Substitutions in a minibinder against a SocA-like Panacea domain protein

The target is the antitoxin SocA-like Panacea domain-containing protein from the Patescibacteria group.

Target sequence: MARPKLLSAQQVAEYFIWKAQVDGKPITNKKLQKLIYYAQAWFVALKKEKLFDEKIEAWIHGPAVREIYLEYKRFGFEPITKKIDGGTFNSISSDKIEHMENVWNVYGAYDGQYLEYLTHSEDPWKKARVGIEAHIGTDKEISIKDMFDFYSKLKLSADNVRHR

Starting minibinder sequence: RRRRRLERAARRLRRALARLKAALDKARAALRRVESSSSDDDDEEKQKLKEKIERAIEALEFKLVITYSMLERAEERLRRRRRRRR

All structures here, and all judgments of whether a change strengthens, weakens or maintains binding, are computed rather than measured.

The first variant changes the binder's leucine 64 to isoleucine, in helix 2, and is a poorer predicted binder than the starting design, which remains the baseline. Leu64 only grazes the target's Ala158 and Arg162. Isoleucine rests more firmly against Arg162, but the binder's Phe62 loses contact with target Val106. Branching close to the backbone may disturb how the helix sits.

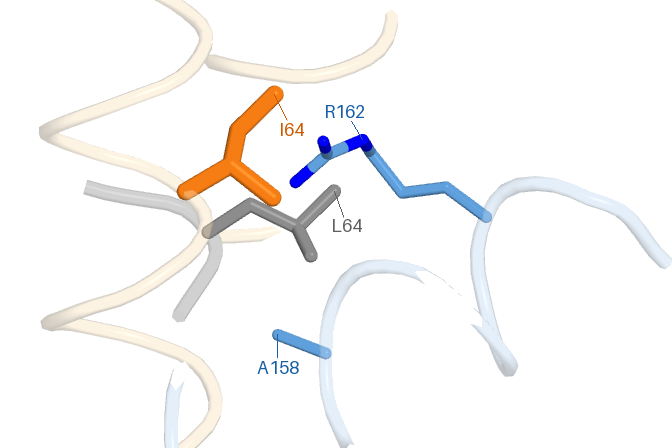
Leucine 64 to isoleucine, with the old side chain in gray, the new one in orange, and target Ala158 and Arg162 in blue. In every panel, a dashed line is a polar contact in that particular model; a bond that most other predictions lack is treated as absent in the text.

Changing arginine 28 to glutamate in helix 1 and arginine 73 to valine in helix 2 leaves predicted affinity about the same. Glu28 turns a charge repulsion with target Arg162 into a salt bridge. Val73 lies against target Tyr117, but gives up the arginine's hydrogen bond to Ser121 and salt bridge with Glu122. Gains and losses may cancel, or neither may matter much. The baseline is kept.

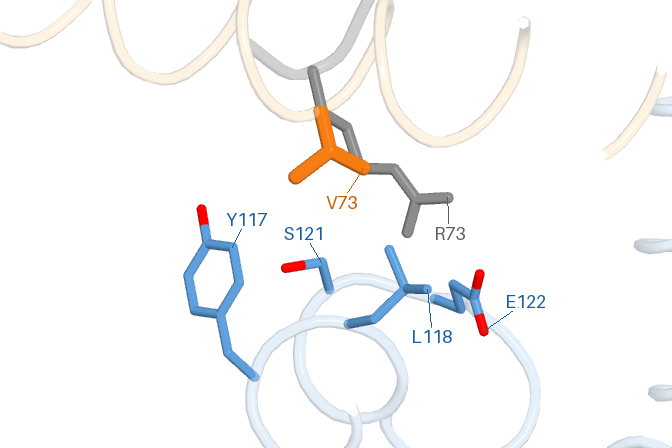
Arginine 73 to valine, with target Tyr117, Leu118, Ser121 and Glu122.

A variant combining arginine 28 to phenylalanine with arginine 77 to lysine is inferior by the score and is dropped. Phe28 replaces the repulsion with packing against target Arg162, while Lys77, in helix 2, keeps the contact with target Tyr117 and adds a hydrogen bond to it. These apparently favorable contacts do not explain the decline.

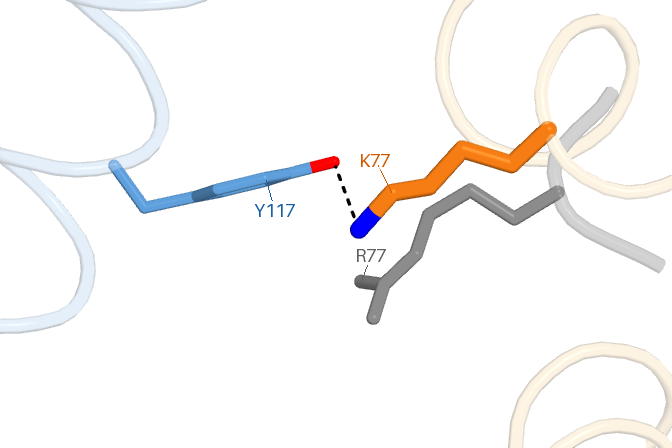
Arginine 77 to lysine, beside target Tyr117.

With lysine 63 to alanine and methionine 70 to tyrosine, both in helix 2, the modelled interface deteriorates sharply. In the baseline, Lys63 touches target Val106, and Met70 nestles among target Tyr110, Tyr114 and Leu118. The variant cannot be placed reliably on the target and is discarded. A rigid ring may fit badly where flexible methionine sat, though trimming Lys63 could also be responsible.

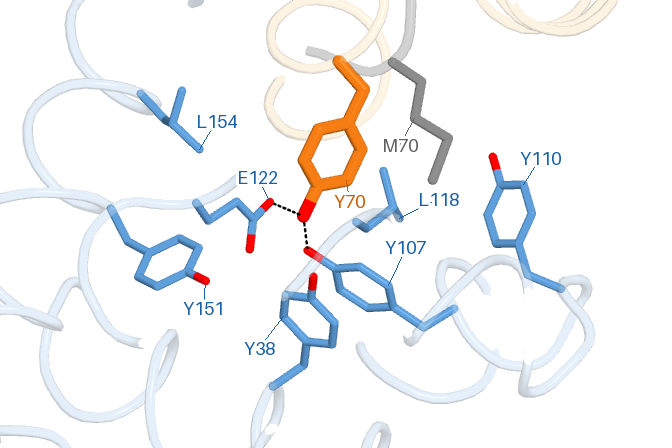
Methionine 70 to tyrosine, among target residues including Tyr107, Tyr110 and Leu118.

Substituting glutamate 61 to glycine and arginine 73 to lysine is predicted to be damaging, so neither is kept. Gly61 loses the salt bridge with target Arg162, and Lys73 trades the polar contacts with target Ser121 and Glu122 for a contact with Leu118. Glycine also tends to destabilize helices, but the two effects cannot be separated here.

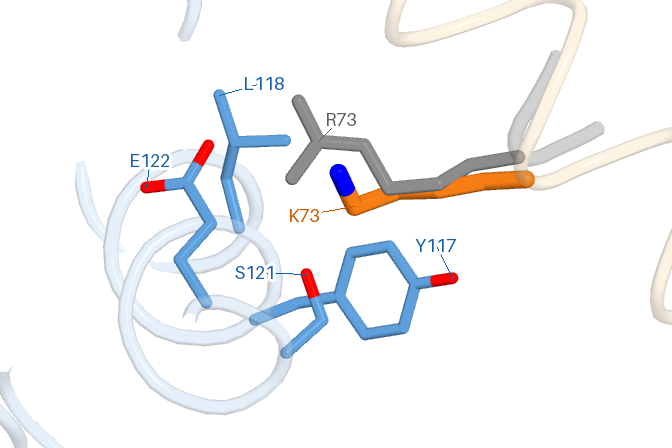
Arginine 73 to lysine, with target Tyr117, Leu118, Ser121 and Glu122.

Alanine 59 to lysine, in helix 2, gives much lower predicted affinity, and alanine stays. Either residue merely brushes target Asn102, so the contacts offer no explanation. Possibly a long, charged side chain is hard to accommodate at this spot.

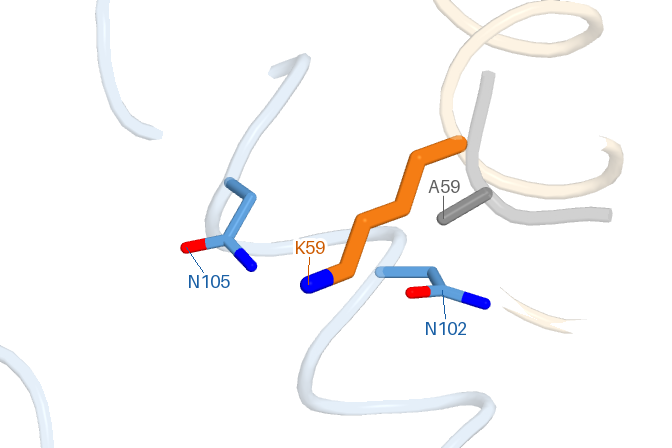
Alanine 59 to lysine, near target Asn102 and Asn105.

Arginine 28 to glutamine, together with valine 65 to isoleucine, is predicted to be tolerated, without displacing the baseline. Neutral Gln28 removes the repulsion with target Arg162 but hardly reaches it. In helix 2, Ile65 retains valine's contacts with target Trp42, Lys155 and Ala158 and loses the one with Leu154. The extra bulk appears to buy no further packing.

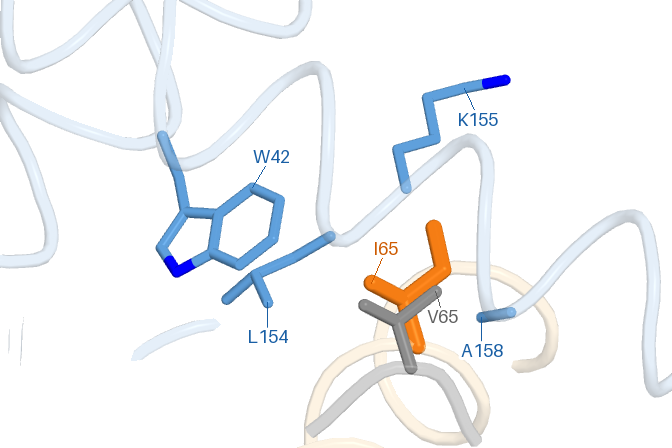
Valine 65 to isoleucine, with target Trp42, Leu154, Lys155 and Ala158.

Pairing lysine 21 to glutamate, in helix 1, with alanine 59 to isoleucine yields a poorer predicted binder, which is set aside. Glu21 skims target Val161, as lysine did, and now Arg162 too, while Ile59 remains at the fringe of target Asn102. The binder's Asp25 even gains a salt bridge with Arg162. The contacts leave the loss unexplained, although a preference for a small residue at position 59 would fit both variants made there.

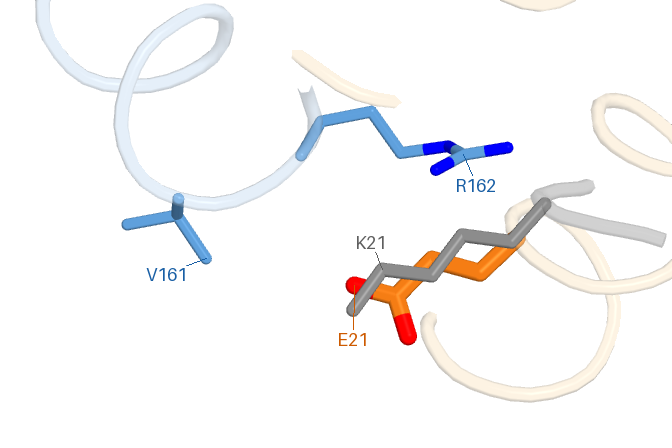
Lysine 21 to glutamate, near target Val161 and Arg162.

Serine 69 to histidine, in helix 2, is far superior by the score and becomes the baseline. Serine touched only target Leu154. Histidine keeps that contact, extends to target Phe150 and Glu122, and forms a hydrogen bond with Glu122. Its ring offers both a flat packing surface and polar nitrogens, which probably suits this partly hydrophobic, partly acidic patch. The gain comes even though the binder's Arg73 loses its contacts with target Ser121 and Glu122.

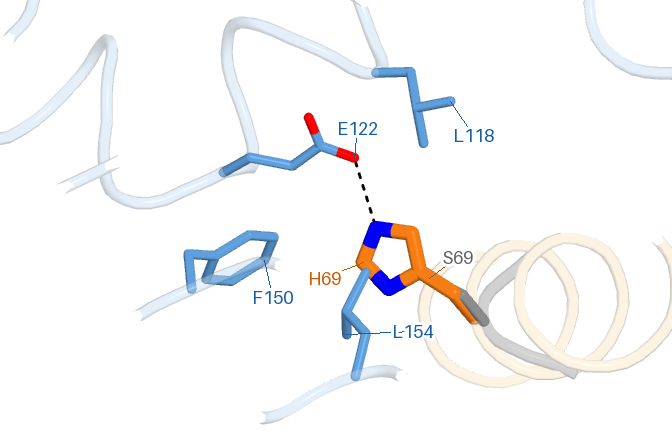
Serine 69 to histidine, with target Leu118, Glu122, Phe150 and Leu154.

On this baseline, tyrosine 68 to methionine makes little difference to predicted affinity and is not adopted. Tyr68, in helix 2, leans on target Val161, and methionine reaches both Val161 and Ala158. These small nonpolar residues seem to accept a flexible chain as readily as a ring.

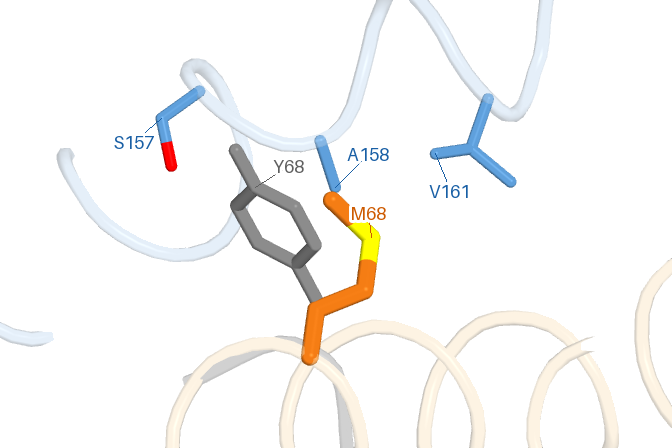
Tyrosine 68 to methionine, with target Ser157, Ala158 and Val161.

The neighboring substitution, threonine 67 to histidine, is inferior by the score, so threonine remains. Thr67 has no stable contact with the target, whereas histidine forms a hydrogen bond with target Tyr110. That bond does not account for the result, but it shows that an added interaction need not be a net gain.

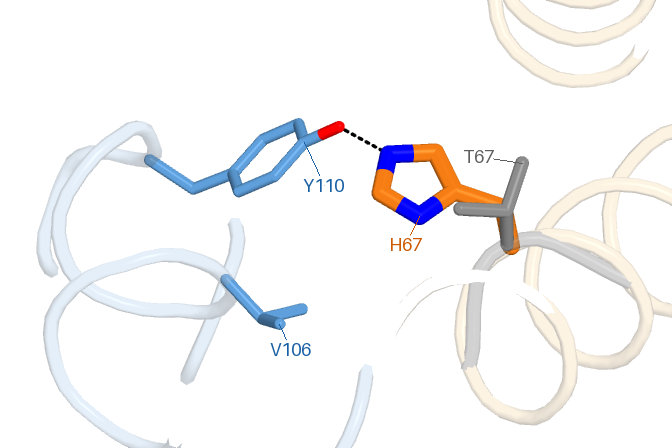
Threonine 67 to histidine, near target Val106 and Tyr110.

Leucine 13 to valine in helix 1, combined with isoleucine 66 to lysine in helix 2, is about level with the baseline by the score and is not carried forward. Val13 loses a faint contact with target Tyr110. Lys66 keeps isoleucine's contact with target Val106, leaves Trp42 and Tyr107, and hydrogen-bonds to the backbone of Asn105. The binder also shifts: its Lys63 and Val65 lose packing, while its Leu17, Ala18 and Lys21 meet target Val161, His163 and Asp159, respectively. These helix 1 contacts may compensate, so lysine need not be equivalent to isoleucine in the original pose.

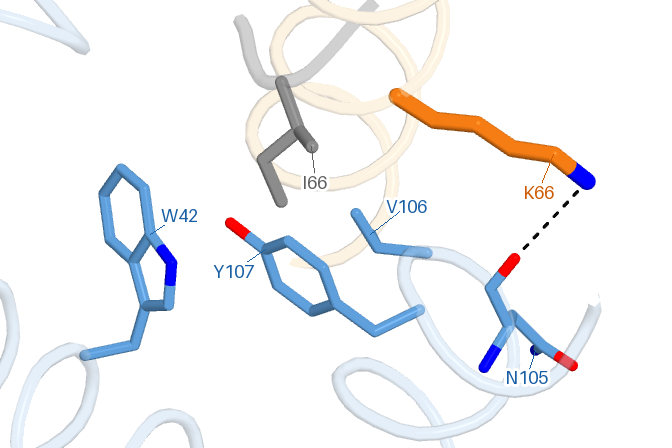
Isoleucine 66 to lysine, with target Trp42, Asn105, Val106 and Tyr107.

Leucine 17 to aspartate, in helix 1, is predicted to be severely damaging and is rejected. Only a glancing contact with target Val161 disappears, which seems too little to explain the effect. Aspartate is charged and a poor helix former, so it may unsettle the binder's own fold.

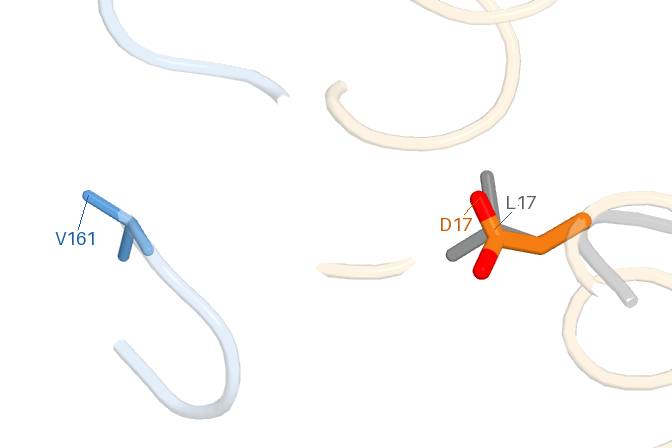
Leucine 17 to aspartate, near target Val161.

Changing methionine 70 to phenylalanine makes a far poorer predicted binder, and the baseline stands. Methionine here contacts target Tyr107, Tyr110, Tyr114 and Leu118, of which phenylalanine keeps only Tyr110 and Leu118. The binder's Tyr68 gains some packing, but its Val65, His69 and Arg77 lose theirs against target Leu154, Glu122 and Tyr117, respectively, and its Glu58 approaches the similarly charged target Glu98. Together with the earlier tyrosine variant, this suggests that the site accommodates a flexible chain better than an aromatic ring.

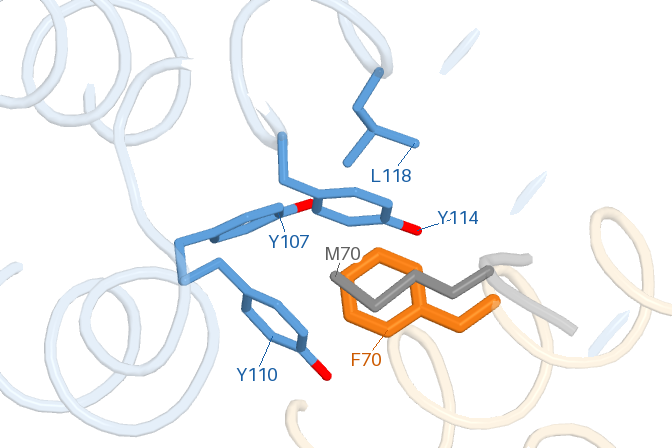
Methionine 70 to phenylalanine, with target Tyr107, Tyr110, Tyr114 and Leu118.

With glutamate 58 to threonine and isoleucine 66 to valine, both in helix 2, the modelled interface improves, and both join the baseline. Neither residue at position 58 holds a lasting target contact, and Val66 meets target Trp42, Val106 and Tyr107 just as isoleucine did, so the contacts do not reveal the cause. Removing a negative charge that can approach target Glu98 may help, as may a smaller side chain at 66, but neither substitution can be credited alone.

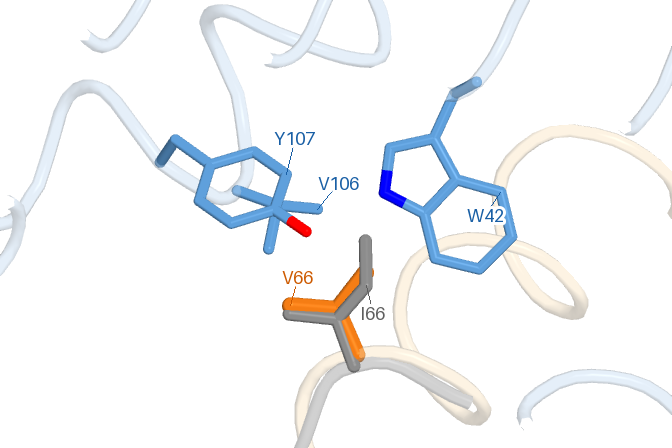
Isoleucine 66 to valine, with target Trp42, Val106 and Tyr107.

The best design therefore carries serine 69 to histidine, glutamate 58 to threonine and isoleucine 66 to valine. It is a far better predicted binder than the starting design, and its interface is modelled with confidence.

Final sequence: RRRRRLERAARRLRRALARLKAALDKARAALRRVESSSSDDDDEEKQKLKEKIERAITALEFKLVVTYHMLERAEERLRRRRRRRR

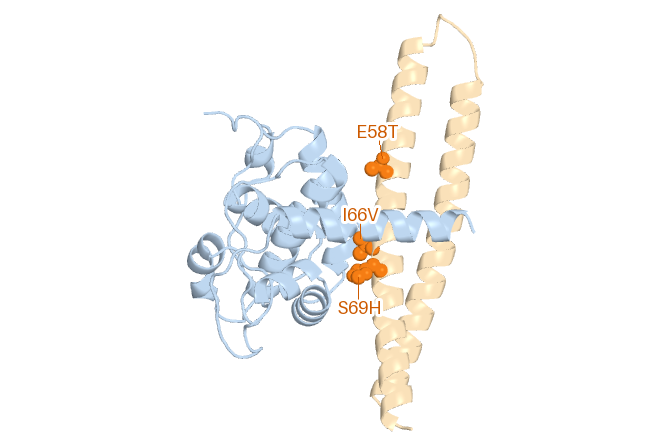
The final complex, with the target in pale blue, the binder in pale orange, and the substituted Thr58, Val66 and His69 as orange spheres.

For this target, the predictions favor a largely hydrophobic face on the binder's helix 2. Aromatic Phe62, never varied here, and compact Val65 and Val66 gather around target Trp42, while flexible Met70 fits among the target's tyrosines and Leu118. The clearest single gain is histidine at 69, which combines packing against target Phe150 and Leu154 with a hydrogen bond to Glu122. Binder position 68 accepts tyrosine or methionine. At the ends of the face, Arg55 pairs with target Glu98 and Arg77 rests on target Tyr117.

The predictions also favor keeping the binder's Leu17, Leu64, Thr67 and a small residue at 59, and adopting Thr58 with Val66 as a pair. They argue against aromatic rings at 70, lysine at 59 and aspartate at 17, and against assuming that an extra hydrogen bond or salt bridge at the rim will improve a design.